# Reshaping an antibody Fv against a secreted protein

An aspartate on a helix, with a glutamate beside it, marks the site on the target, a secreted protein. Around this acidic pair, strands and loops present leucine, proline and glycine.

Target sequence: MTTYVITIPGTFLRDPSDDVRSALVRLLRPADPHHTSLGQQEDLDLLTVNDDNTFSIRLEVTADDSRNAEEDAKRTAASALREAGFAPDEAPLGPATVTGIDNQA

Starting Fv: VH: EVQLQQSGAELVRAGSSVKMSCKASGYDLSKYFMNWVKQRPGQGLEWIGYIFERLNITKYNEKFKGKTTLTVDKSSSTAYMQLRSLTSEDSAVYFCARLTVGKDGKWFDYWGQGTTLTVSS VL: DISMTQGTSSLSARLGDRVTISCRASQDVDKYLNWYQQKPDGTVSLLIYYASNLYSGVPSRFSGSGSGTDYSLTISTLEQEDIATYFCQQSYSSDTTFGGGTKLEIK

Predicted complex (target, then binder):
């Protein structure tokens, strides 16, 4: 099992309210990369929303390999968006990628 | 001004494939889902699927999986739909339509003029 | 899938009449219900979204109403250019579906 930081790009097709943004952060907080040494050292934000409504979600995921980590992270992000009121065609998610590996022992 | 211009009518033989186009102008095609809709003569409208080019997302109505491939060429602002293994059941008018999402739901605010496909035996 | 039923497939009315077209969903769609007009030449355009919101540029004689499973489109004073087929659509689910259409003709 290895701990990965996974980045998932997305786009809000309607404006997320401050309440929605807060709800997303709360739902994703268990996977906040700041729980890892890498996330703290690099100050990796859980959620970044840009002025054009593009966003990035960064999650800590422990998995057997990077492919499983990417799948798990994308599933977690999609579930959080659905619970926050965004169907898959209202805040589409792009491919998940590994952007960090926490090798701190 | 937003416009969706579709390719011309097609007459094709059963068993072949066809690829039709939908050229978007007046907006950035990569920022909206492009949808495709089928209308057989005397029947209603049937959603085929959508594509979101910016994030490489496609989704198909289960009835059209295996039949249909949706693609986008961003450089020409053109969406494409390919239908394979054509039968008479594929004879229809096919529309492209842009999905707009708002706080009050989502809707197809711009439609292409339709492409008529006739499949001969 | 959510099925959409337009109970009348064809409707005849005179110019100036008040016309109402109905649409029923197989389950509650929470006003995520849109109306489209298809002219005789095949052109499709949006009229109403979210059950009752008039789309920009659509004449004010068009209105929508309803909630739950039952929705309607009303034309207050029928004009010649309103001769068309009208479709409802639910956008409650990502697998969107349309009603069978109601063709409106002049008597």
């Amino acid at each position: 099992m290895t701990t990965y930081v996974i980045t998932i790009p997305g786009t809000f097709l309607r404006d997320p309210s401050d309440d929605v943004r807060s709800a997303l952060v709360r739902l994703l907080r268990p996977a906040d990369p700041h729980h890892t040494s890498l996330g703290q050292q690099e100050d990796l934000d859980l959620l970044t929303v840009n002025d054009d409504n593009t966003f990035s979600i960064r999650l800590e995921v422990t998995a057997d390999d990077s492919r499983n980590a990417e799948e798990d992270a994308k599933r977690t992000a999609a579930s959080a968006l659905r619970e926050a009121g965004f169907a898959p065609d209202e805040a589409p998610l792009g491919p998940a990628t590994v952007t960090g590996i926490d090798n701190q022992a | 001004e937003v416009q969706l211009q579709q390719s011309g009518a097609e007459l094709v033989r059963a068993g072949s494939s066809v690829k039709m186009s939908c050229k978007a102008s007046g907006y950035d095609l990569s920022k909206y889902f492009m949808n495709w809709v089928k209308q057989r003569p005397g029947q209603g409208l049937e959603w085929i699927g959508y594509i979101f080019e910016r994030l490489n997302i496609t989704k198909y109505n289960e009835k059209f999986k295996g039949k249909t491939t949706l693609t986008v060429d961003k450089s020409s602002s053109t969406a494409y739909m390919q239908l394979r293994s054509l039968t008479s059941e594929d004879s229809a008018v096919y529309f492209c339509a842009r999905l707009t999402v708002g706080k009050d739901g989502k809707w197809f605010d711009y439609w292409g003029q339709g492409t008529t496909l006739t499949v001969s035996s | 899938d959510i099925s959409m039923t337009q109970g009348t497939s064809s409707l005849s009315a005179r110019l100036g009449d008040r016309v109402t077209i109905s649409c029923r969903a197989s389950q509650d769609v929470d006003k995520y219900l849109n109306w489209y007009q298809q002219k005789p030449d095949g052109t499709v355009s949006l009229l109403i979204y979210y059950a009752s919101n008039l789309y920009s540029g659509v004449p004010s004689r068009f209105s929508g109403s309803g909630s739950g499973t039952d929705y309607s489109l009303t034309i207050s004073t029928l004009e010649q250019e309103d001769i068309a087929t009208y479709f409802c659509q639910q956008s409650y689910s990502s697998d969107t579906t349309f009603g069978g259409g109601t063709k409106l003709e002049i008597k």

Every structure and binding outcome here is computed, not measured. Binder residues carry the prefix VH or VL, and residues without one belong to the target. Numbering runs sequentially along each chain, not by an antibody scheme. Each candidate is compared with the incumbent, the best design so far.

## VH Y50W

What does tryptophan do in place of this CDR-H2 tyrosine? The candidate is predicted to bind far more weakly. VH Y50 rests against target D89, whereas the candidate has no reliable placement on the target. The larger ring may not fit there.

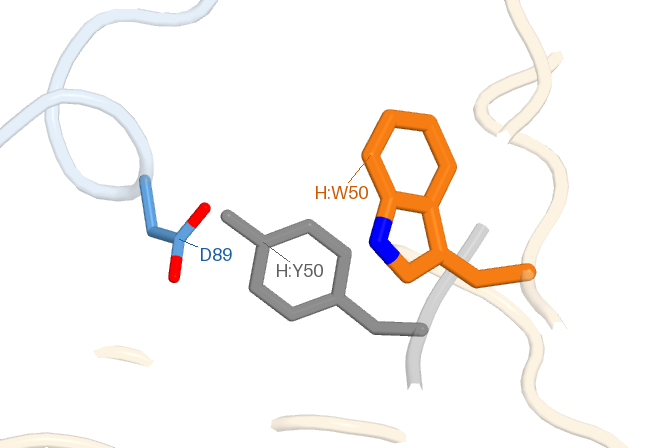
VH Y50W beside target D89, with the old side chain gray, the new one orange and target residues blue. The close-ups each come from a single predicted structure, whose polar contacts are dashed; the text counts only contacts that most of the models share.

## VH F33Y

How does an added hydroxyl in CDR-H1 fare? The predicted effect is strongly negative. VH F33 lies against L13, D89 and P92. Burying a hydroxyl on this partly nonpolar surface could be costly, but the new complex is too uncertain to tell.

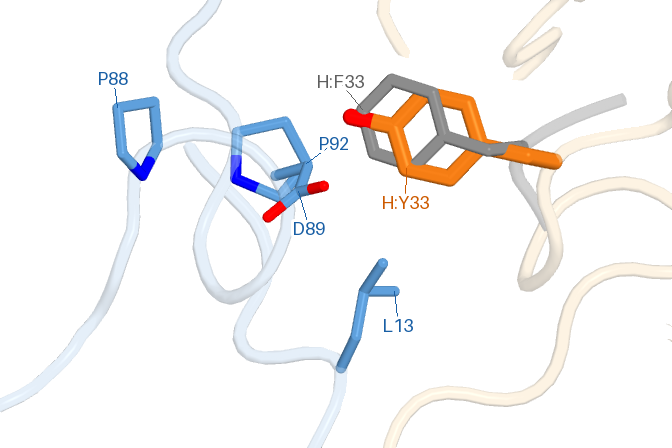
VH F33Y with target L13, P88, D89 and P92.

## VH L55I

What happens when this CDR-H2 leucine becomes its isomer? Predicted binding is much weaker. VH L55 covers G10, P92, L93 and G94, while isoleucine yields no dependable pose. It branches nearer the backbone, so shape probably matters here beyond hydrophobicity.

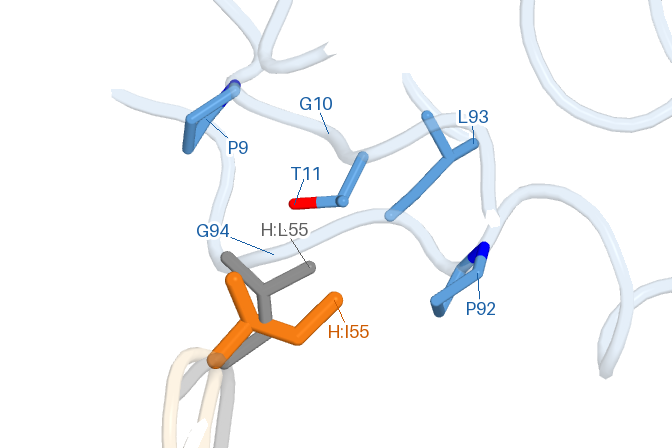
VH L55I laid onto the earlier pose, near target G10, P92, L93 and G94.

## VH I57V and VH D104S

What comes of smaller side chains in CDR-H2 and CDR-H3? This candidate is superior by the score, and both replacements carry forward. VH I57 packs against P92, whereas valine only grazes P92 and L93. Neither residue at VH 104 holds a steady contact. Elsewhere, VH F52 gains packing with T11 and VH K106 with E90. The loops may settle better, though neither replacement can be credited alone.

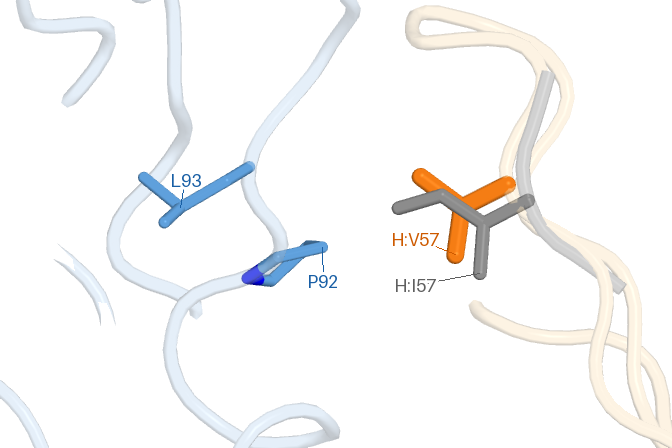
VH I57V with target P92 and L93.

## VH Y50F, VH G102A and VL S94R

How do changes across CDR-H2, CDR-H3 and CDR-L3 combine? Their predicted effect is large and negative. In the incumbent, VH Y50 and VL S94 both meet D89, and VH G102 brushes R14. With no trustworthy new pose, the lost hydroxyl, added methyl and bulky arginine all remain possible causes.

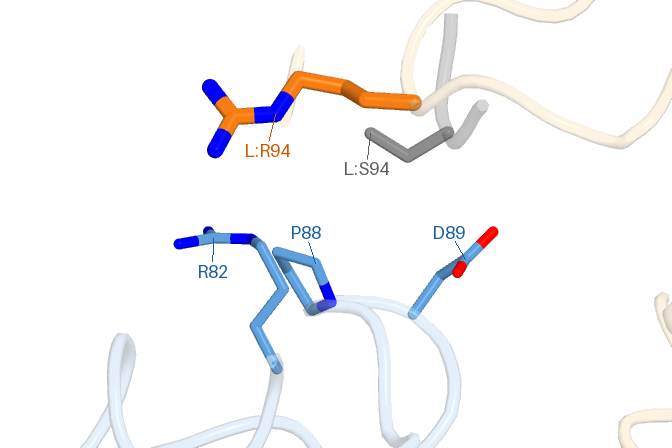
VL S94R laid onto the earlier pose, near target R82, P88 and D89.

## VH V101F

Does an aromatic ring suit this CDR-H3 position? The candidate is far inferior by the score. VH V101 nestles against L13, R14 and E90. Phenylalanine may crowd this arrangement, although its contacts cannot be assigned with confidence.

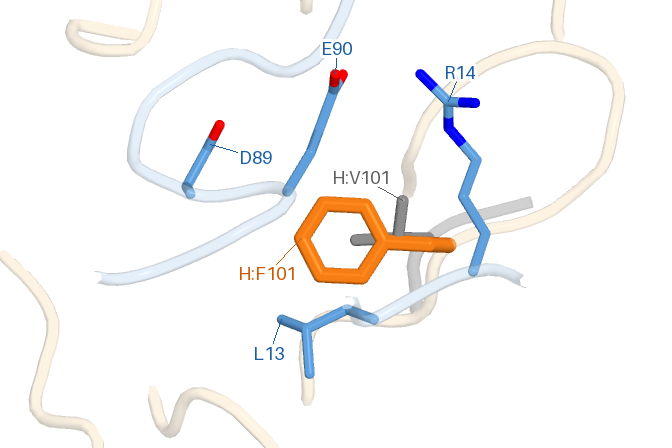
VH V101F laid onto the earlier pose, near target L13, R14, D89 and E90.

## VH K106E

What does reversing a CDR-H3 charge do? The Fv is predicted to bind much more weakly. VH K106 packs and forms salt bridges with D89 and E90. The candidate finds no settled pose, plausibly because glutamate turns that attraction into repulsion.

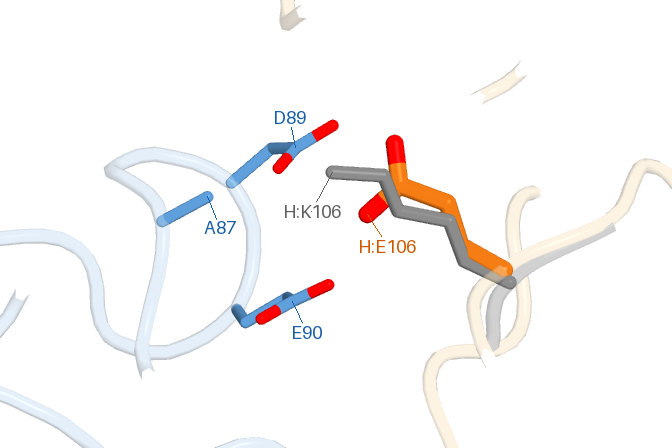
VH K106E laid onto the earlier pose, near target A87, D89 and E90.

## VH F33Y and VH V101F

What if these two replacements come together? Predicted binding is about unchanged, so the incumbent stays. VH Y33 keeps L13 and D89, gives up P92 and hydrogen-bonds to the D89 backbone. VH F101 keeps L13 and E90 but trades R14 for D89. VH R54 gains T54, while VH L99 loses D89 and VH K106 loses its packing and salt bridge with E90. Each replacement alone is strongly unfavorable, so their effects appear to depend on their neighbors.

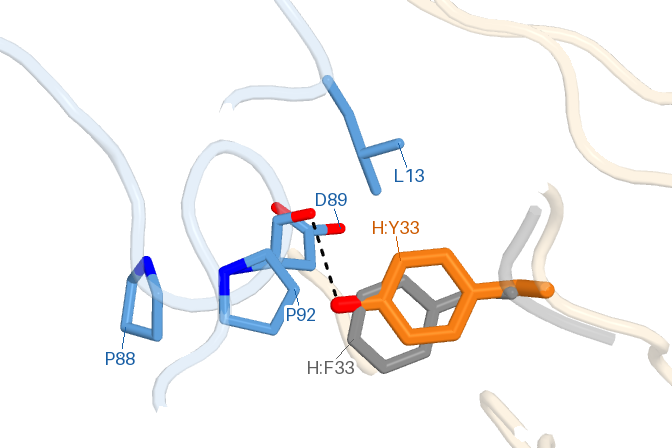
VH F33Y with target L13, P88, D89 and P92.

## VH R54S and VH G102E

How does a shift toward negative charge in CDR-H2 and CDR-H3 fare? The predicted effect is negative. VH R54 lightly touches T11, D52 and T54, while serine keeps no steady contact. Glutamate at VH 102 only skims R14, as glycine does, and VH L55 loses L93. Lost contact or a poorer charge match with this acidic target could be responsible.

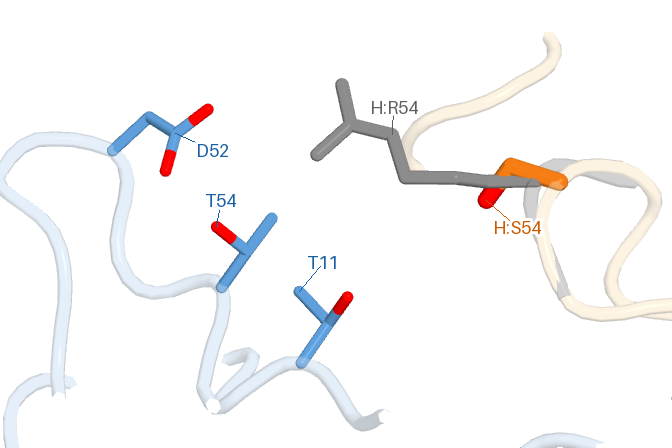
VH R54S with target T11, D52 and T54.

## VL Y32Q

What does glutamine do in place of this CDR-L1 tyrosine? The candidate is predicted to bind more tightly and becomes the incumbent. Tyrosine has no steady target contact, and glutamine just reaches E90. However, the backbones of VH G102, VH K103 and VH G105 gain hydrogen bonds to R14. The benefit is probably indirect, with the smaller side chain letting CDR-H3 resettle.

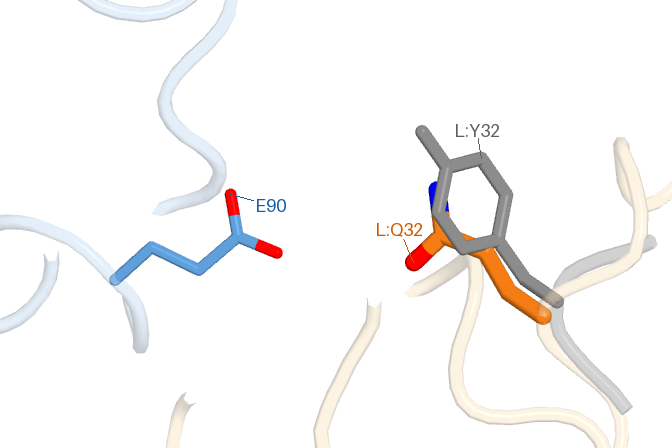
VL Y32Q with target E90.

## VH F52S, VH R54Y and VH L55W

What follows from relocating the aromatic bulk of CDR-H2? By the score, the result is far inferior. In the incumbent, VH F52 contacts T11, L13 and P92, VH R54 grazes T11 and T54, and VH L55 fits against P9, G10 and P92 through G94. The candidate has no convincing pose. Tryptophan may overfill the leucine's place, but its effect is not isolated.

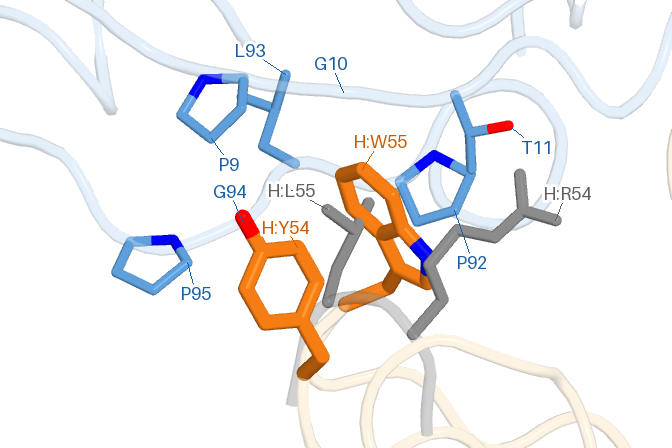
VH L55W and VH R54Y with target P9 through T11 and P92 through P95.

## VH F52S, VH N56K and VH G102R

And if the same serine comes with positive charges in CDR-H2 and CDR-H3? The predicted effect is positive, and all three replacements are kept. VH S52 gives up the ring's contacts, while VH K56 reaches P95, where asparagine has no steady partner. VH 102 exchanges its backbone hydrogen bond to R14 for glancing contact with D51, D52 and N53.

The pose shifts as well. VH F33 gains T11, VH Y50 gains L13, and VH R54 hydrogen-bonds to the G10 backbone, while VH F33, VH Y50 and VH L99 all leave D89. The new fit and added positive charge may both help, but no single replacement earns the credit.

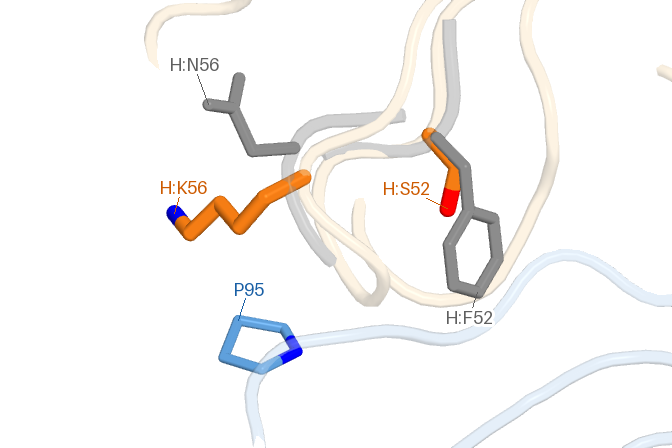
VH F52S and VH N56K near target P95, with the old binder laid onto the new pose.

## VH Y50R

Does CDR-H2 suit another positive charge? This Fv is predicted to bind more weakly. Arginine keeps the tyrosine's contact with L13 and hydrogen-bonds to the D89 backbone, and VL S94 gains a hydrogen bond to D89. Yet VH F33 loses P92, VH L55 loses L93 and VH V101 loses N53. The lost packing seems to outweigh the polar gains.

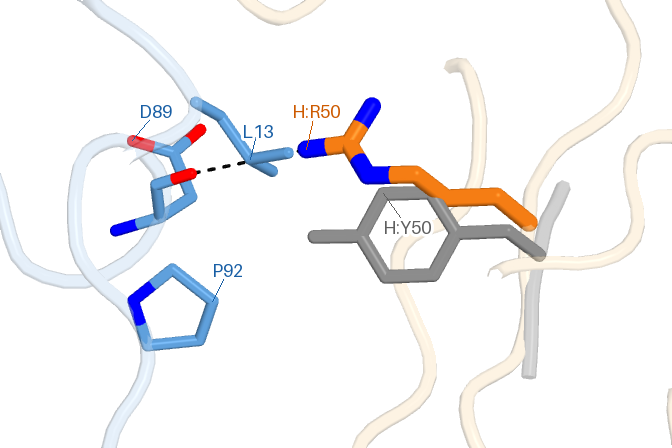
VH Y50R with target L13, D89 and P92.

## VH V101H and VL S94H

How do histidines in CDR-H3 and CDR-L3 fare? Predicted binding weakens sharply. VH V101 sits against N53, while VL S94 touches D89 and hydrogen-bonds to its backbone. Either ring might crowd a compact contact, but the modelled complex is too uncertain to say.

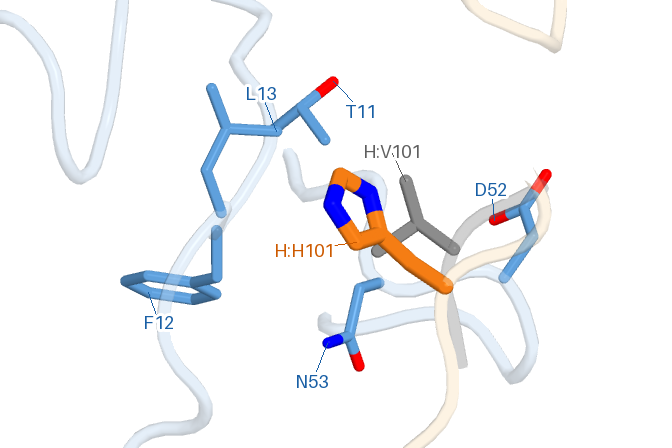
VH V101H with target T11, F12, L13, D52 and N53.

## VH L55M, VH R102D and VL S94Q

What do two longer side chains and a charge reversal bring? The predicted effect is heavily negative. The replacements alter the leucine beside P92, the arginine near D51 and D52, and the serine bonded to D89. No reliable pose emerges. Repulsion between VH D102 and the target's aspartates is one possible cause.

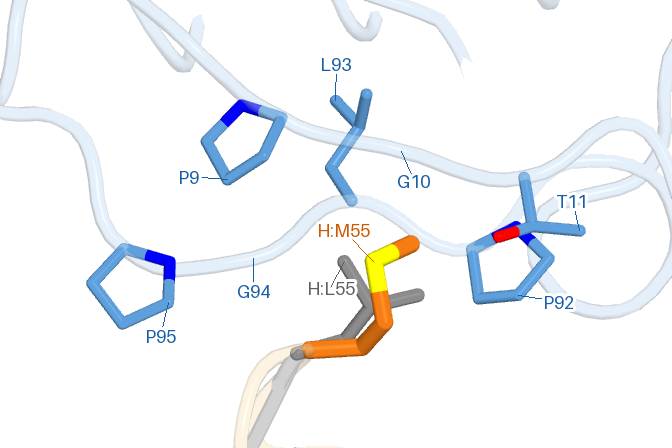
VH L55M laid onto the earlier pose, near target P9 through T11 and P92 through P95.

## VL S94R

What does arginine alone do at this CDR-L3 position? The candidate is about level by the score, and the incumbent stays. Arginine trades serine's hydrogen bond to the D89 backbone for a salt bridge with D89, and packs against A87, D89 and E90. The cost of desolvating and ordering a long side chain may cancel the gain.

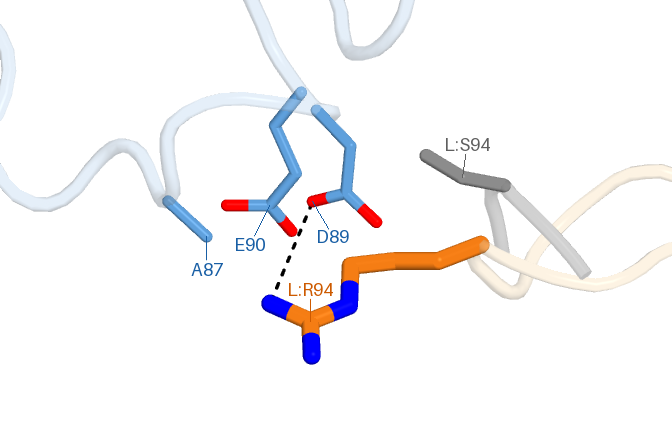
VL S94R with target A87, D89 and E90.

## The final design

The best design carries VH F52S, VH N56K, VH I57V, VH G102R, VH D104S and VL Y32Q. It is predicted to bind far more tightly than the start, with a confidently modelled interface.

Final Fv: VH: EVQLQQSGAELVRAGSSVKMSCKASGYDLSKYFMNWVKQRPGQGLEWIGYISERLKVTKYNEKFKGKTTLTVDKSSSTAYMQLRSLTSEDSAVYFCARLTVRKSGKWFDYWGQGTTLTVSS VL: DISMTQGTSSLSARLGDRVTISCRASQDVDKQLNWYQQKPDGTVSLLIYYASNLYSGVPSRFSGSGSGTDYSLTISTLEQEDIATYFCQQSYSSDTTFGGGTKLEIK

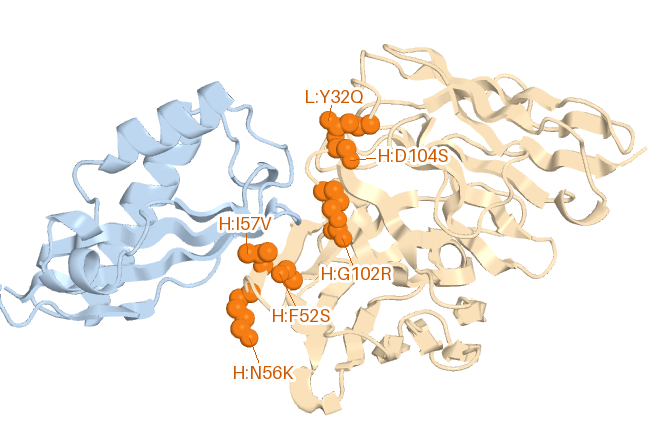
The whole final complex, with the target pale blue, the binder pale orange and side chains that differ from the start as orange spheres.

## What this target wants from a binder

The predictions favor closely fitted nonpolar packing: leucine at VH 55 against P9, G10 and P92 through G94, phenylalanine at VH 33 against T11, L13 and P92, tyrosine at VH 50 against L13, and compact valine at VH 101 against N53.

Around that core, they favor polar and basic side chains. VH R54 hydrogen-bonds to T11 and the backbones of G10 and F55, VH K56 rests on P95, and VH K59 forms a salt bridge with D89. VH K106, initially paired with the acidic helix, ends up bonded to the L13 backbone. At VL 94, serine serves D89 about as well as arginine.

The predictions argue against acid at VH 106, and less clearly at VH 102, where it appears only in combinations. They also disfavor isoleucine at VH 55, tryptophan or arginine at VH 50, and either VH F33Y or VH V101F alone. Every improvement includes a position with no steady target contact beforehand, so they favor preserving the core packing while varying its surroundings.